Shaping a nanobody against the mercuric resistance operon regulatory protein

The starting design is a 112-residue nanobody set against a largely helical surface of its target, the bacterial mercuric resistance operon regulatory protein. Every structure here, and every gain, loss or neutral effect, is computed rather than measured.

Target sequence: MVIVRISETAQAAGVGVETVRFYERRGLIEQPAKPTFGGHRRYPNETVERIRFIRRSQGIGFSLREIGELLSLRVDPEADCSVALGHTQDKLAEVDRKIASLQAIKAALEVLVQNCPGRGAISKCSIIDALATADESVELA

Starting nanobody: EVQLVESGGGLVQAGGSLRLSCVASGIYIDTHPVAWYRQPPGNERDWVATIDSEATETADSVKGRFTVSRDNAKNTLYLQMNSLEPEDTATYYCWDLRKGIWGQGTLVTVSS

The two are predicted to dock like this:
Amino acid sequence: MVIVRISETAQAAGVGVETVRFYERRGLIEQPAKPTFGGHRRYPNETVERIRFIRRSQGIGFSLREIGELLSLRVDPEADCSVALGHTQDKLAEVDRKIASLQAIKAALEVLVQNCPGRGAISKCSIIDALATADESVELA
Amino acid sequence: EVQLVESGGGLVQAGGSLRLSCVASGIYIDTHPVAWYRQPPGNERDWVATIDSEATETADSVKGRFTVSRDNAKNTLYLQMNSLEPEDTATYYCWDLRKGIWGQGTLVTVSS
Repeated sequence: MVIVRISETAQAAGVGVETVRFYERRGLIEQPAKPTFGGHRRYPNETVERIRFIRRSQGIGFSLREIGELLSLRVDPEADCSVALGHTQDKLAEVDRKIASLQAIKAALEVLVQNCPGRGAISKCSIIDALATADESVELA
Repeated sequence: EVQLVESGGGLVQAGGSLRLSCVASGIYIDTHPVAWYRQPPGNERDWVATIDSEATETADSVKGRFTVSRDNAKNTLYLQMNSLEPEDTATYYCWDLRKGIWGQGTLVTVSS
């Protein structure tokens, strides 16, 4: 069994040390016992693979709560793949809603571009005019 | 480039309130866990609170006094700090789990 320090675990998993500590605090990975004679905690190679699973799941858009549920399924001999499918279908629907929102924004920008003659005095710019008349209560990040 | 910029720190009397802000750029905070940490003078950086989607979690030492929230339209994370105590004196940092990126920090000083 390969057992390494937290910094080596973080490096192997492609994350920072604080990310490993964060996952420990959330109970997503197990914190190994401190050595009897002092020194640094030693992490088995399985921790690296678990962090990689967490990172890949986050990359698709799963929340930490959802990832905890997926990790619990992996160790449950009675678990059925249909549970993981359900979580994935819910995530897909969430992603579809975000795509639709971004497509609406894209369509609005296309109209602004399409209505601009591409040159001329800024005082006659259709893009500037459309933006200048926007509702002043609108706030963006 | 991903940046996190904290603001809202300052000097406040014990029992007072402050609201910290962390404005993110280059990354959307609505789909990733983001957190507040603090570093008291001469001490290690301690976890304070995390928000992931709509779920929040706070450290026991500040539970009931501090509330984490976010405004997705402004891509901004907030920390509402109430009933401040001198022990809350620290530099407060915003942290993004996905990229492992820290903000520069904002100093909060609570006087007795």

Residues are numbered sequentially along each chain, not by an antibody scheme. In the binder's CDR3 loop, W95 lies against target E18, T19 and F22, and L97 against target T19, F22, Y23 and L64. The backbones of binder L97 and R98 hydrogen-bond to target R55. The framework also takes part: Y37 hydrogen-bonds to target E18 and R25, W47 rests on target R25, and W102 on target E18. In CDR2, T50 touches target F22, D52 meets target S63 and L64, and E57 forms a salt bridge with target R26. CDR1 adds P33, against target L64.

Each step makes one mutation in the template, meaning the best design so far, and is judged against it.

1. T31A shortens a CDR1 threonine that only grazes target K98. The mutation is predicted to leave binding unchanged. Alanine holds no lasting contact with the target, which suggests that the threonine's light touch contributes little. The template keeps T31.

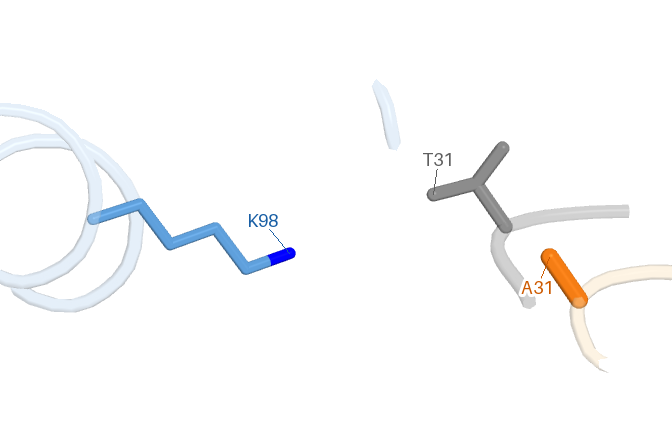
T31A near target K98, with the old side chain in gray, the new one in orange and the target's residues in blue. Each close-up shows one of several predicted models, with close polar atoms joined by dashes; a bond that most other predictions lack is treated as absent in the text.

2. R98M replaces the CDR3 arginine whose backbone hydrogen-bonds to target R55. Predicted affinity goes up, and M98 enters the template. The backbone bond survives, and methionine now lies against target Q58. Elsewhere, binder E54 gains packing and a hydrogen bond with target S63, though it also nears the like charge of target E66. A neutral, flexible side chain plausibly suits the surroundings of target R55 better than another positive charge does.

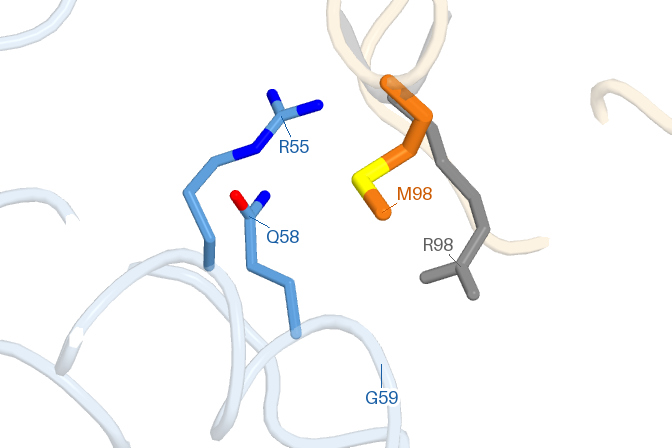
R98M with target R55, Q58 and G59.

3. A55Q puts a longer, polar side chain on a CDR2 position that has no stable contact with the target. Modelled in the complex, the variant seems no different as a binder. Glutamine just brushes target R26, apparently too lightly to matter, and A55 stays.

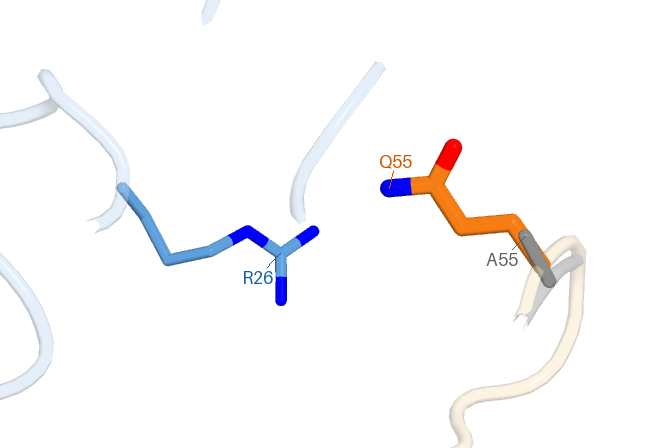
A55Q beside target R26.

4. L97H changes the CDR3 leucine that sits against target T19, F22 and Y23 and bonds through its backbone to target R55. The mutation is predicted to weaken binding, so L97 stays. Histidine still meets both aromatic rings and hydrogen-bonds to target Y23 and Q58, but the contacts with target T19 and R55 disappear. Binder E54 also loses its hold on target S63 and a salt bridge with target R65. New hydrogen bonds probably cannot repay the loss of a well-fitted hydrophobic group, since burying a polar ring means stripping water from it.

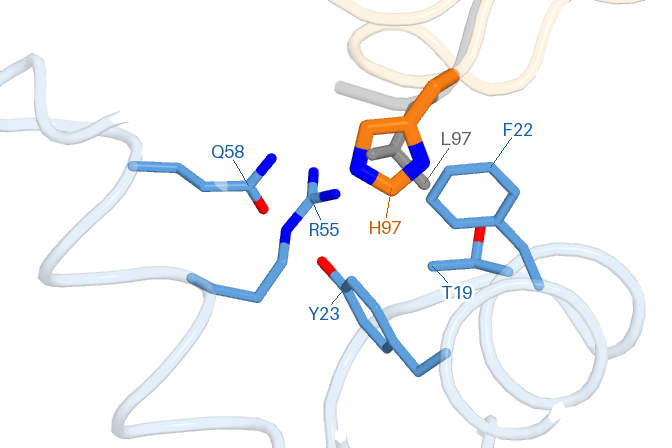
L97H among target T19, F22, Y23, R55 and Q58.

5. T50R swaps the small CDR2 threonine resting on target F22 for a long, positive side chain. Computed affinity goes down, and T50 is retained. Arginine touches target F22 and R26, bringing two positive charges together, and the salt bridge from binder E57 to target R26 is lost. The likely lesson is that extra packing is a poor trade for upsetting a charge pair.

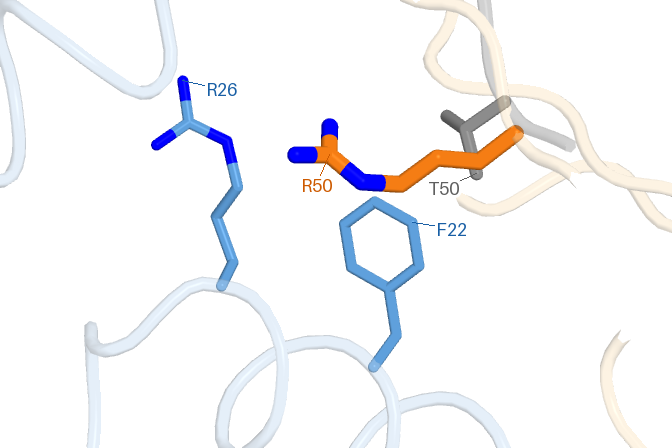
T50R with target F22 and R26.

6. G100E gives an acidic side chain to a CDR3 glycine that has no regular partner on the target. The modelled variant appears to be a stronger binder and becomes the template. Glutamate lies along target V15 and hydrogen-bonds to target T19 and the backbone of target G16. Binder D52 gains contact with target L64, while binder E54 lets go of target S63 and R65. The glutamate reaches a spot where a loop runs into a helix. Exposed backbone NH groups at such sites often welcome a carboxylate, which may explain the gain.

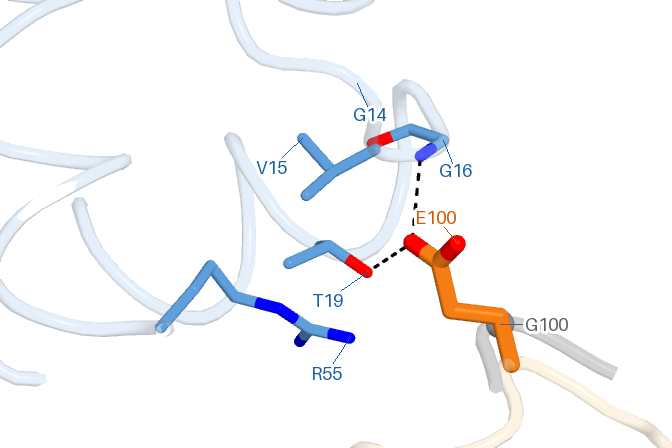
G100E with target G14, V15, G16, T19 and R55.

7. T31K places a positive charge where the CDR1 threonine skims target K98. Binding is predicted to stay as it is, and the template does too. The new lysine sits close to target K98 without an evident penalty, perhaps because two flexible charges at the edge of an interface remain screened by water.

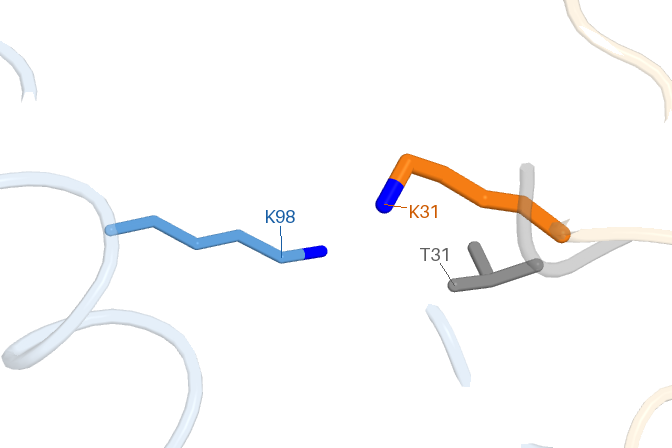
T31K beside target K98.

8. T31V keeps the branched shape of that threonine, at the fringe of target K98, but exchanges its hydroxyl for a methyl. Predicted affinity is flat, so the mutation is set aside. Valine finds no persistent contact, and the hydroxyl appears dispensable.

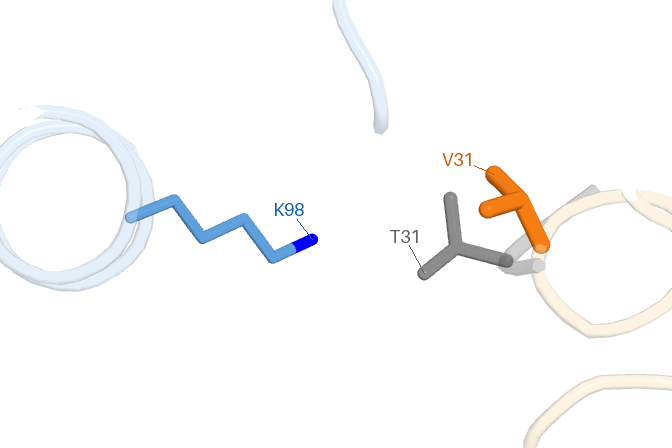
T31V beside target K98.

9. A55L adds hydrophobic bulk to the CDR2 alanine, which still has no settled contact. In the modelled complex, the variant seems to bind about as well as the template, which keeps A55. Leucine does not engage the target either, and a larger side chain presumably offers nothing without a surface to cover.

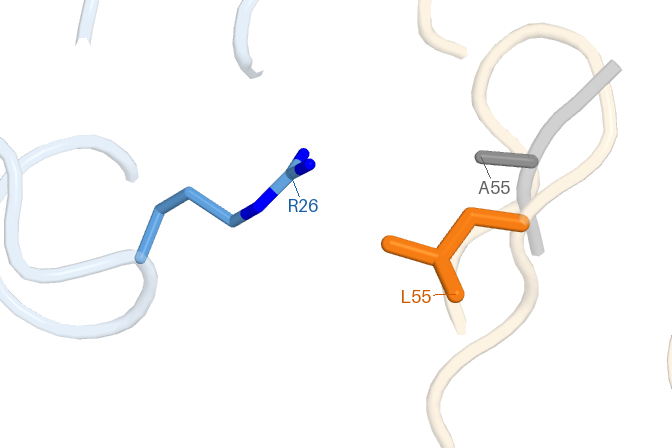
A55L near target R26.

10. P33Q replaces the CDR1 proline that leans on target L64. The mutation is expected to leave binding much the same and is not carried forward. Glutamine keeps that contact and adds a hydrogen bond to target Q58. Binder E54 regains target S63 and R65, while binder D52 comes away from target L64. These changes may offset one another, or the new polar contacts may be worth little more than the bonds to water they replace.

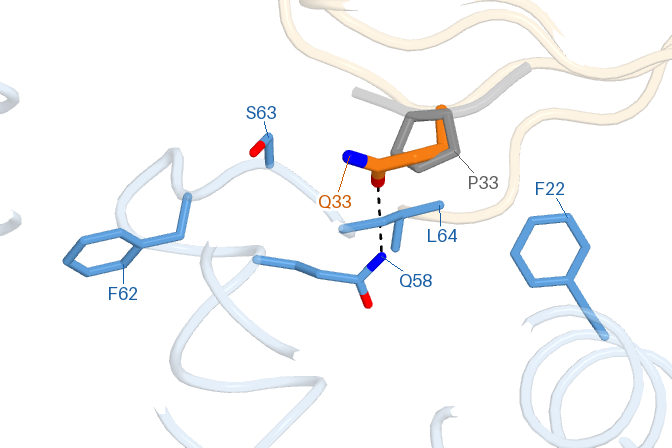
P33Q with target F22, Q58, F62, S63 and L64.

11. T31N puts an amide in place of the threonine that lightly touches target K98. Computed affinity holds level, and T31 remains. Asparagine finds no steady partner on the target, consistent with this side chain having little direct role in the interface.

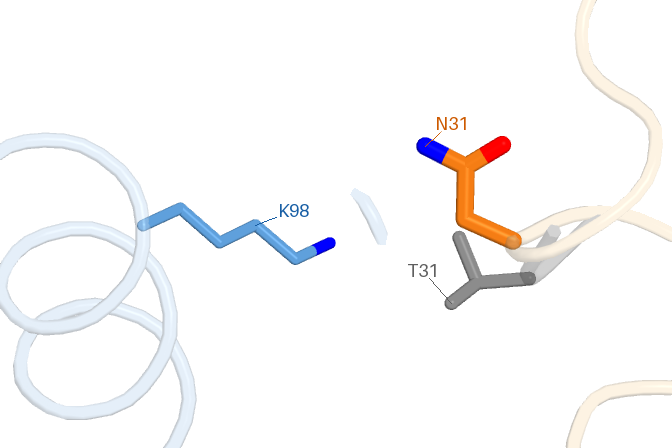
T31N beside target K98.

12. E100S trims the CDR3 glutamate that engages target V15, G16 and T19. Modelled with the target, the variant looks like a far weaker binder, so E100 stays. Serine still hydrogen-bonds to target T19 but loses target V15 and the backbone of target G16, and binder D52 leaves target L64. The surviving bond is apparently not enough, so glutamate's value probably lies in its reach and charge.

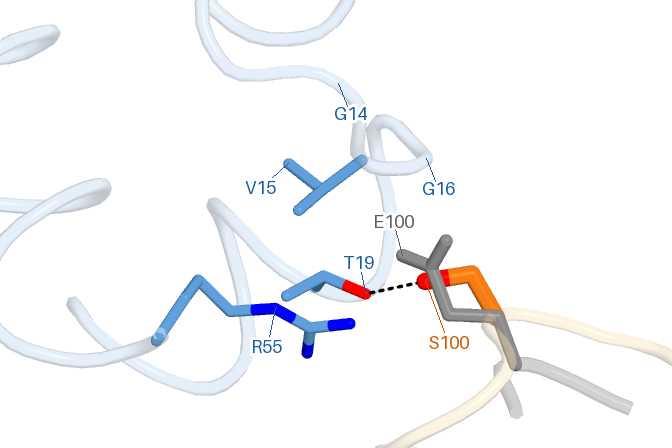
E100S with target G14, V15, G16, T19 and R55.

13. T31E introduces a negative charge where threonine makes its faint contact with target K98. The mutation is predicted to have no real effect on binding and is not kept. Despite the opposite charges, no stable salt bridge to that lysine forms. Binder E54 bonds to target S63 and R65 but nears target E66, and binder D52 loses target L64, possibly an even exchange.

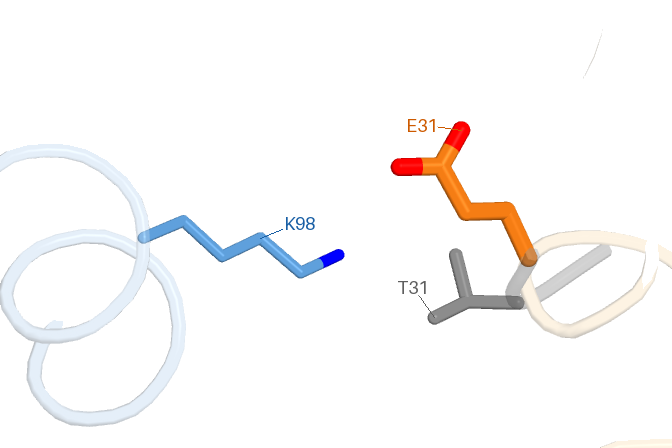
T31E beside target K98.

14. S53L enlarges a CDR2 serine that just reaches target S63. Predicted affinity is about the same, and S53 stays. Leucine settles more fully against target S63, but covering a small polar residue probably brings little hydrophobic benefit.

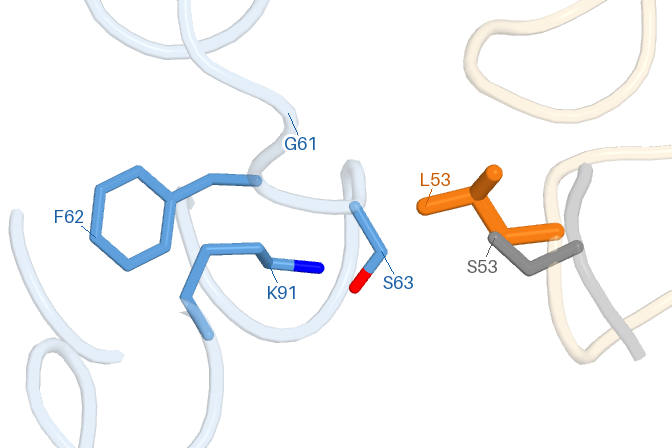
S53L with target G61, F62, S63 and K91.

15. T31G removes the CDR1 side chain that grazes target K98. The variant, modelled in complex, is seemingly a stronger binder, and G31 joins the template. Glycine itself has no lasting contact, while binder E54 recovers its packing and hydrogen bond with target S63 and its salt bridge with target R65. Glycine's backbone freedom may let the loops settle better. However, similar contacts appear in steps 10 and 13 without benefit, so contacts alone do not explain this result.

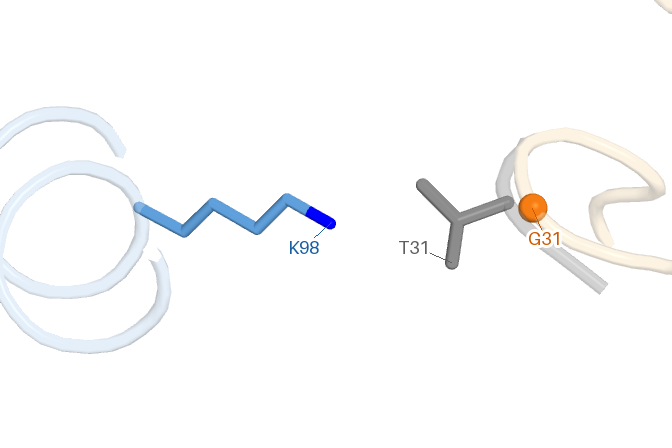
T31G beside target K98.

16. E100D keeps the charge of the glutamate that contacts target V15, G16 and T19 but shortens it by one methylene. The mutation is predicted to weaken binding, and the template keeps E100. Aspartate only brushes target G16 and T19, without the hydrogen bonds or the packing against target V15. The carboxylate seems to need glutamate's full length to reach its site.

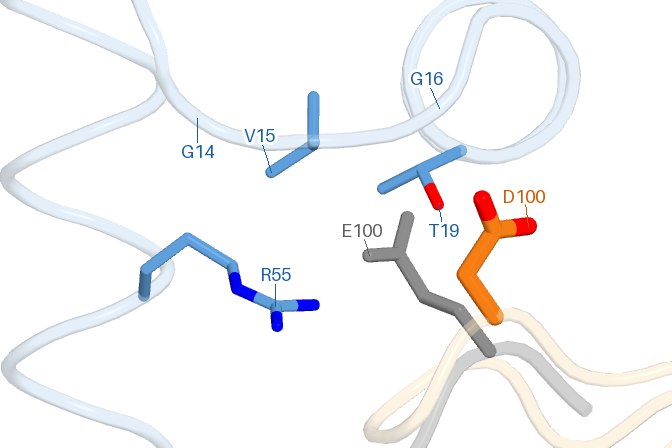
E100D with target G14, V15, G16, T19 and R55.

The best design overall carries T31G, R98M and G100E. It is predicted to bind far better than the starting design, although confidence in its modelled interface is only moderate.

Final nanobody: EVQLVESGGGLVQAGGSLRLSCVASGIYIDGHPVAWYRQPPGNERDWVATIDSEATETADSVKGRFTVSRDNAKNTLYLQMNSLEPEDTATYYCWDLMKEIWGQGTLVTVSS

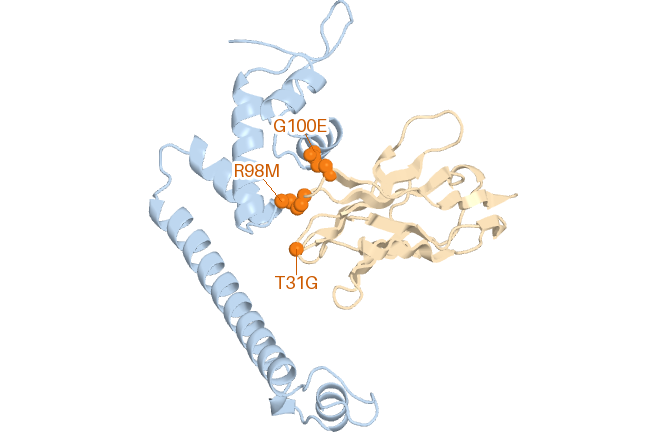
The whole final complex, with the target in pale blue, the binder in pale orange and the side chains that differ from the start as orange spheres.

Against this target, the predictions favor a hydrophobic center bordered by well-placed acidic groups. Binder W95, L97 and T50 cover the patch around target F22, while framework Y37, W47 and W102 cover target E18 and R25. These binder aromatics are never varied, so their role rests on contacts alone. At binder position 97, leucine is favored over polar histidine, and at 98, neutral methionine over arginine. Position 100 calls for glutamate, long enough to lie along target V15 and bond to target G16 and T19. Glycine and aspartate do worse there, and serine far worse.

On the CDR2 side of the final model, binder D52 and E57 pair with target R26, and binder E54 with target R65. The predictions favor keeping the small, neutral threonine at binder position 50 and avoiding an arginine that crowds target R26. At binder position 31, only glycine helps among the residues tried, probably indirectly. The larger side chains tried at binder positions 33, 53 and 55 bring no predicted gain, even when they add a contact.